Student: The target is the Bacillus flagellar protein FliT: MDRLNHLLQLTESLIKLTKTSIKNEREHQIEQMDKLLAERDVNIKHLKPPYSPEEIEKGRVLVQLDQQLRKQLEAFKMEIKKDIIQLKVTKQSTQKYVSPYEQQSMDGMFYDKRK
The starting nanobody is: QVQLVESGGGLVQPGGSLRLSCAASGFTFIIATMYWVRQAPGKGPEWLSHMKGFGGDTKYTDSVKGRFTISRDNAKNTLYLQMNSLKPDDTAVYYCVATTFSDPTKYYWGQGTQVTVSS

Predicted complex (target, then binder):
């Protein structure tokens, strides 16, 4: 079995699982999401050169699916954050957008100042 | 643990060239999206270019398009930025940045390398 096929299957399952957030099933969704992410991480760590041309092509598809997954994970996190804020105080948190051309930081970022 | 170490910065005259390198370790390099970011004194970070994993898309911001070239060597786990036709406005600290699949919301930053373009 091609080592990229398993990663593609895991990523497609994550995309399907995170397509919608359903409040009364959310804990189950989070559990399954965490399991699939951990399994994906293990399989990514086993990727080592050399790579065949077929693996390169499948890898390009994997990278595009991961981009879609990142958008869905961010939306999923925002729905959870919205529900938490509604329980405490009605305040809008930081607006987030993931883009290679935006000033994106790892939530707090560089210590020495950026904005 | 993820490490990114930039090198190749220095002082260069306008019109000159430099090649920056970024040695990467602690993650699966081929799958990562790699970025070059610079920060000039008193300014916010400017995201210059990226290269997606597995030889995927590359993009450049308009201010460097045609002058800078991003590339990588997956056998050496090294990212490069070839900078040509350098201008004083290119003076900045240049950072190598990576994202991995392990945590899709995290960006890992190197320490940066200084590039100074001055006559």
């Amino acid at each position: 079995m091609d080592r990229l096929n398993h990663l593609l299957q895991l990523t497609e399952s994550l995309i399907k699982l995170t397509k919608t957030s359903i409040k009364n099933e959310r804990e189950h969704q989070i559990e399954q999401m965490d399991k699939l992410l951990a399994e994906r991480d293990v399989n990514i760590k086993h990727l080592k050169p050399p790579y065949s041309p077929e693996e390169i092509e499948k890898g390009r598809v994997l990278v595009q699916l991961d981009q879609q997954l990142r958008k869905q994970l961010e939306a999923f996190k925002m729905e959870i954050k919205k529900d938490i804020i509604q329980l405490k105080v009605t305040k809008q948190s930081t607006q987030k957008y993931v883009s290679p051309y935006e000033q994106q930081s790892m939530d707090g970022m560089f210590y020495d100042k950026r904005k | 643990q993820v490490q990114l170490v930039e090198s190749g910065g220095g002082l260069v005259q306008p019109g000159g060239s430099l090649r920056l390198s970024c040695a990467a370790s602690g993650f699966t390099f081929i799958i990562a999206t790699m970025y070059w970011v610079r920060q000039a004194p008193g300014k916010g970070p400017e995201w210059l270019s990226h290269m997606k994993g597995f030889g995927g898309d590359t993009k450049y911001t308009d201010s460097v398009k045609g002058r800078f070239t991003i590339s990588r060597d997956n056998a050496k786990n090294t990212l490069y930025l070839q900078m040509n036709s350098l201008k004083p406005d290119d003076t900045a600290v240049y950072y190598c940045v990576a994202t991995t699949f392990s945590d899709p919301t995290k960006y890992y930053w190197g320490q940066g390398t200084q590039v100074t373009v001055s006559s």

Tutor: All structures and outcomes here are computed predictions, and none comes from an assay.

Student: Say we engineer T28A and F101R into the binder. Gain, loss or no real change?

Tutor: A predicted loss. In the starting design, our first reference, CDR1 residue T28 hydrogen-bonds to the backbone of target I44, while CDR3 residue F101 rests against target R40, I44 and D66. Alanine lacks the hydroxyl, and arginine may be repelled by R40, but the variant has no reliable pose to confirm either idea.

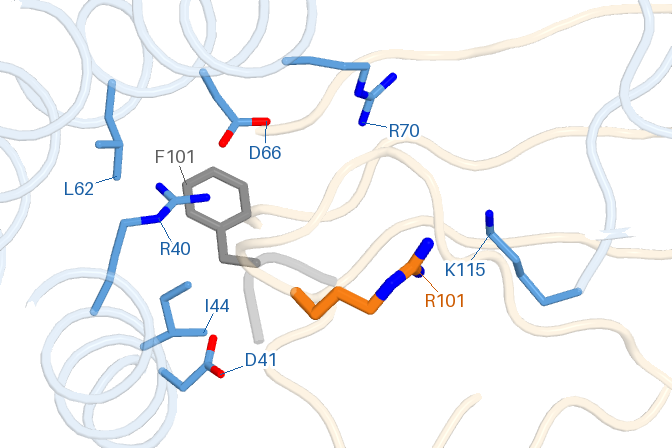
F101R near target R40, I44 and D66, with the old side chain gray, the new one orange and target residues blue. Only one of the repeated predictions is pictured each time, with dashes for its possible hydrogen bonds; only those that persist from model to model count as bonds in the text.

Student: I30L with F101G would impair recognition. True?

Tutor: True, predicted recognition falls sharply, and the placement becomes uncertain. Leucine reshapes a CDR1 side chain that touches target Y51, and glycine removes the ring covering target I44. Either could be responsible.

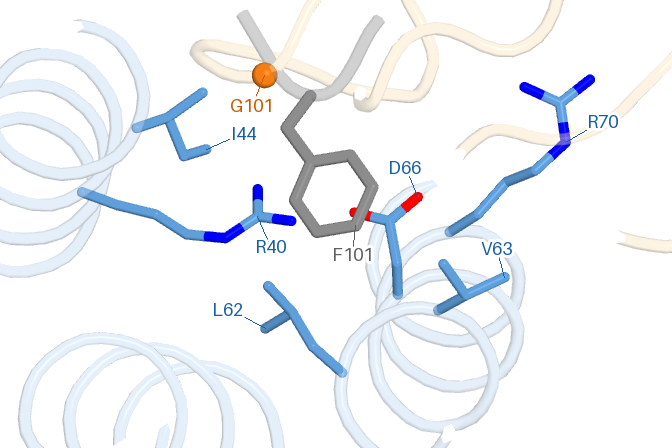
F101G near target R40, I44 and D66.

Student: Would ordering G55D give me a better binder?

Tutor: Yes, it is predicted to be better, and becomes the reference. In CDR2, G55 only grazes target R60, whereas D55 makes a backbone hydrogen bond with it, and its negative charge plausibly suits the arginine. The binder also shifts: I30 gains target L47 and F54 gains target L4, while I31 leaves target L62.

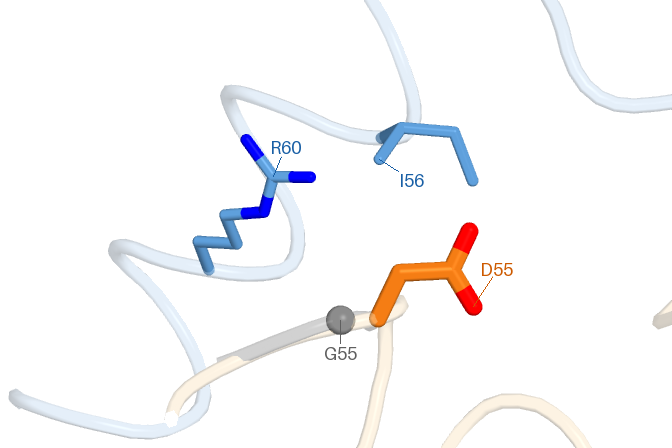
G55D near target I56 and R60.

Student: True or false: I30L with D55N weakens binding.

Tutor: True, modelled binding is much weaker, with no dependable pose. Asparagine removes the charge beside target R60, and leucine may fit target L47 and Y51 less well. Their effects cannot be separated.

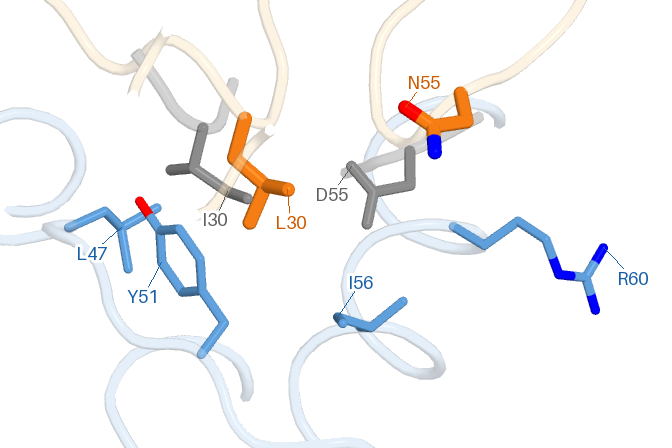
I30L and D55N near target L47, Y51 and R60.

Student: After F54M, does the binder attach better?

Tutor: No, it is predicted to attach far less well. F54 lies against target L4, I56, G59 and R60, and methionine keeps only the last two. The binder moves, losing contacts that include D55's bond to target R60. A flexible chain seems a poor substitute for the broad ring.

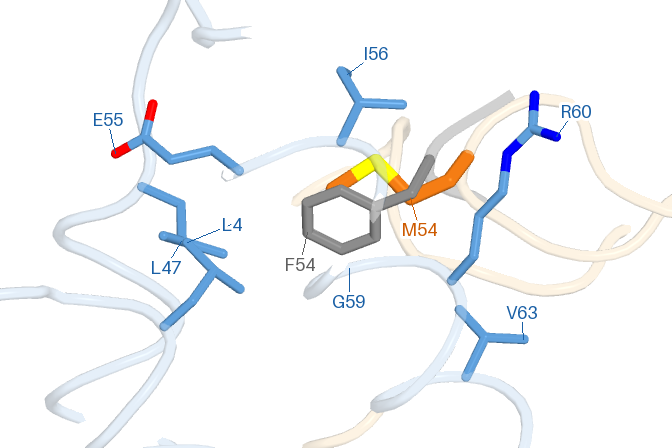
F54M near target L4, I56, G59 and R60.

Student: Is complex formation favoured or disfavoured by F54R with F101N?

Tutor: Strongly disfavoured in the prediction, with no clear placement. Both rings go: arginine probably brings like charge toward target R60, and asparagine offers little to hydrophobic target I44 and V63.

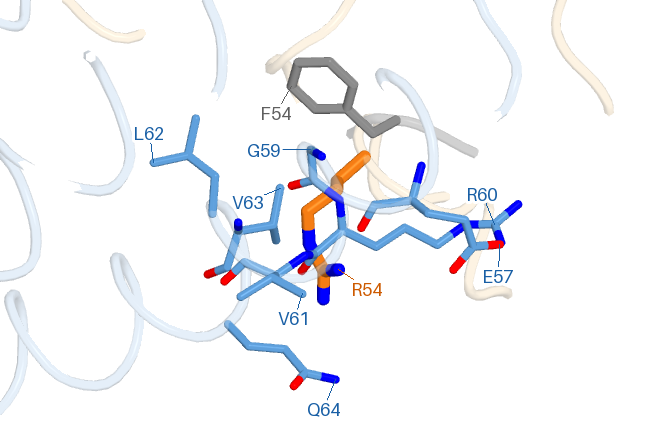
F54R laid onto the reference pose, near target G59, R60 and V63.

Student: Say we introduce D55W and P104K. Gain, loss or neither?

Tutor: A large predicted loss, without a trustworthy pose. Tryptophan replaces the small acid beside target R60, and lysine puts a positive charge where proline touches target R70. Crowding and repulsion are both plausible.

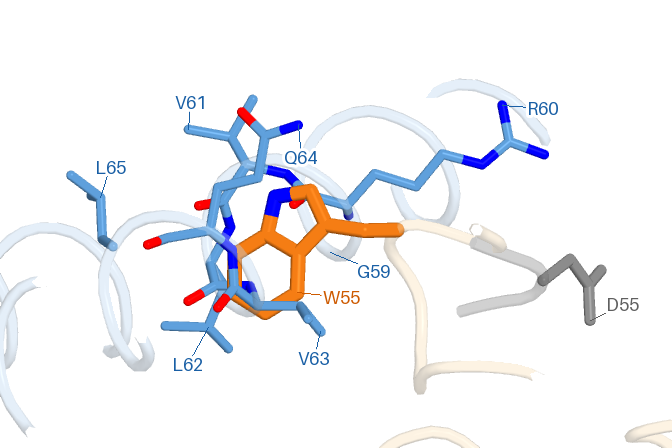
D55W laid onto the reference pose, near target R60, V63 and Q64.

Student: D57E with F101H would impair recognition. True?

Tutor: Not true; predicted recognition improves, and both changes enter the reference. H101 gives up phenylalanine's packing against target R40, V63 and D66, but keeps target I44 and a backbone bond with target R70, and adds a hydrogen bond to target D41. A polar ring seems to suit this partly charged patch. Binder position 57 has no stable contact before or after, though it may still contribute.

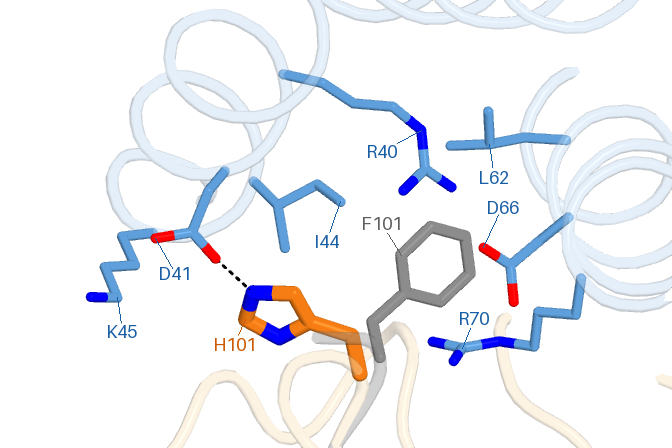
F101H near target D41, I44 and R70.

Student: Would ordering T28E with F54W improve my binder?

Tutor: No, expect a far worse one, with no reliable placement. Glutamate may lose threonine's bond to the backbone of target I44, and tryptophan may be too large beside target G59.

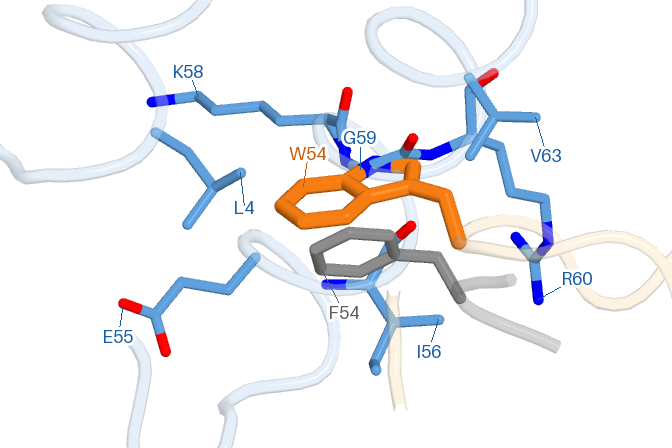
F54W laid onto the reference pose, near target L4, I56 and G59.

Student: True or false: I30L with H101F weakens binding.

Tutor: True, computed binding is much weaker and the pose is unresolved. Phenylalanine cannot hydrogen-bond to target D41, but earlier designs dock with it, which casts suspicion on I30L beside target L47 and Y51.

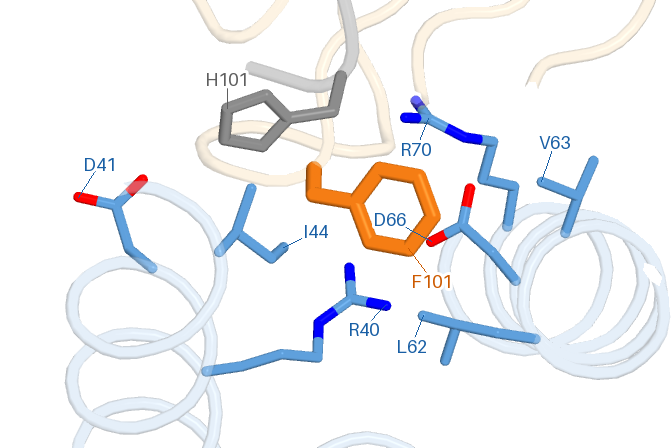
H101F near target D41, I44 and R70.

Student: Does the binder attach better after F54N and D55Y?

Tutor: No, predicted attachment is far poorer, with no convincing pose. Asparagine probably forfeits the ring's packing against target L4 and I56, while tyrosine removes the charge next to target R60.

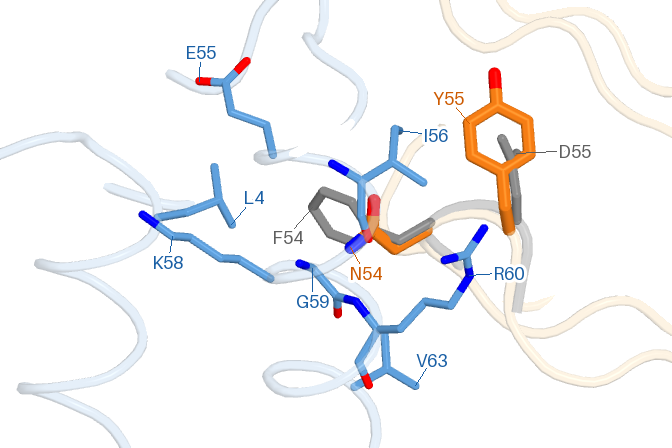
F54N and D55Y laid onto the reference pose, near target L4, I56 and R60.

Student: Do F54Y and H101L favour or disfavour the complex?

Tutor: They strongly disfavour it in the model, leaving its geometry uncertain. Tyrosine adds a hydroxyl to what looks like a snug site by target G59, and leucine cannot replace histidine's bond to target D41.

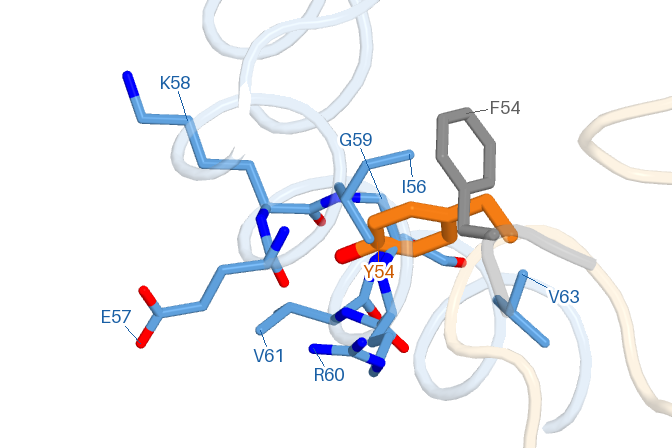
F54Y laid onto the reference pose, near target I56, G59 and R60.

Student: Say we engineer in D103W and Y107K. Gain, loss or neither?

Tutor: A predicted gain, and both join the reference. D103 has no lasting contact, but W103 spreads across target R70, L73, E74 and F110. Binder S102 and T105 gain hydrogen bonds with R70 as binder P104 loses its packing there. The large ring plausibly covers exposed hydrophobic surface. Neither Y107 nor K107 steadily touches the target, but that change is not tested alone.

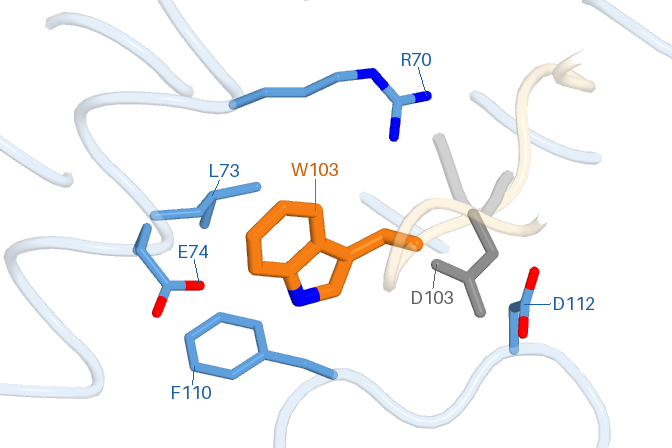
D103W near target R70, L73, E74 and F110, with the old binder laid onto the new pose.

Student: I30L with W103D would impair recognition. True?

Tutor: True, predicted recognition is badly impaired, with no settled pose. Aspartate cannot cover target L73 and F110 as tryptophan does. Yet earlier designs dock with D103, so I30L is again suspect.

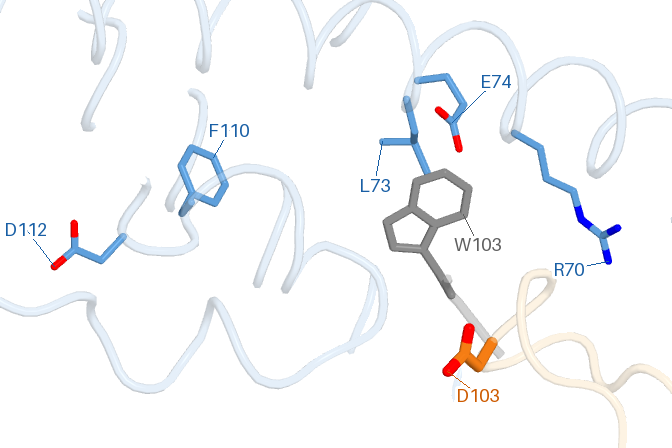
W103D near target R70, L73 and F110.

Student: Would T28Q with G53N be a better binder to order?

Tutor: No, it is predicted to be far worse. Q28 touches target I44 and K45 but loses threonine's hydrogen bond and its contact with target L47. N53 presses on target V63, which glycine only brushes, while binder K52 loses V63 and F54 trades target I56 for L62 and V63. The added bulk may displace CDR2.

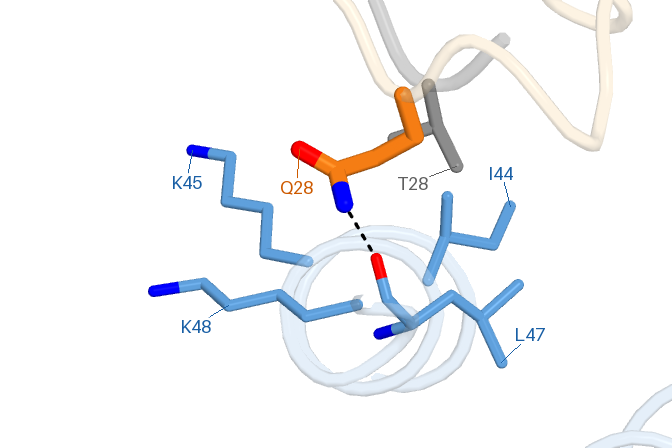
T28Q near target I44, K45 and L47.

Student: True or false: T28A with W103N weakens binding.

Tutor: True, modelled binding weakens. A28 loses the hydrogen bond and hardly reaches target I44. N103 keeps none of tryptophan's contacts, and binder S102 and T105 lose their bonds with target R70. Both changes probably cost something.

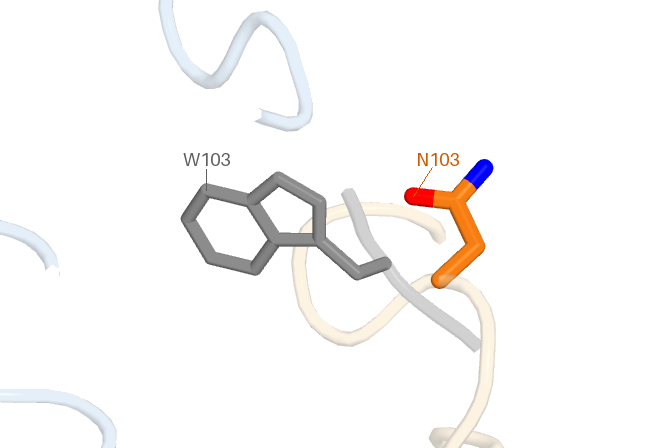
W103N with the old binder laid onto the new pose and no target residue close enough to draw.

Student: After P104Y, does the binder attach better?

Tutor: No, far less well in the prediction. Proline only skims target D112, whereas tyrosine lies against it and hydrogen-bonds to target R114. However, I31 loses target L62, H101 its backbone bond with target R70, and W103 its contact with target E74. Proline's rigidity may hold CDR3 in a shape worth more than the new contacts.

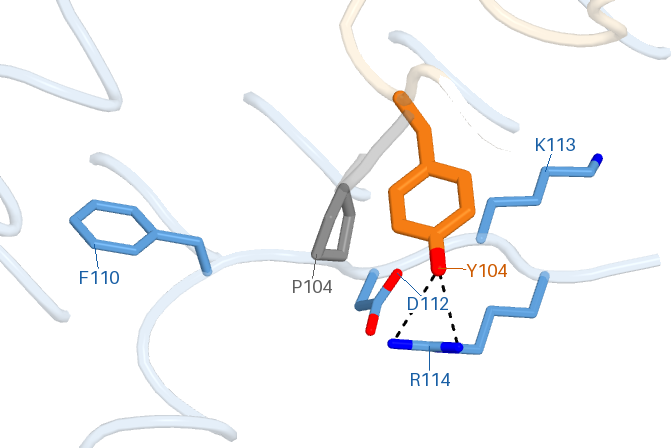
P104Y near target D112 and R114.

Student: Which design comes out best?

Tutor: The one carrying G55D, D57E, F101H, D103W and Y107K, predicted to bind far better than the start: QVQLVESGGGLVQPGGSLRLSCAASGFTFIIATMYWVRQAPGKGPEWLSHMKGFDGETKYTDSVKGRFTISRDNAKNTLYLQMNSLKPDDTAVYYCVATTHSWPTKKYWGQGTQVTVSS

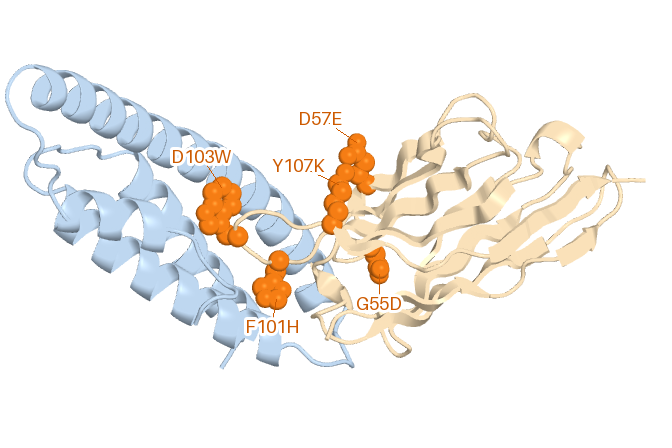
The final complex, with the target pale blue, the binder pale orange and the changed side chains as orange spheres.

Student: What does this target want from a binder?

Tutor: The predictions favour contact through all three loops. In CDR1, that means threonine at 28, bonding to the backbone of target I44, and isoleucines at 30 and 31 against target I44, L47, Y51 and L62. In CDR2, it means phenylalanine at 54 over target G59 and aspartate at 55 beside target R60. In CDR3, they favour histidine at 101 for target D41, tryptophan at 103 across target L73 and F110, and hydrogen bonds from S102 and T105 to target R70.

They argue most directly against methionine at binder position 54 and tyrosine at 104. Leucine at 30, added bulk at 53, loss of the acid at 55 and the other replacements tried at 28 and 54 also look worth avoiding, though that evidence comes only from paired changes.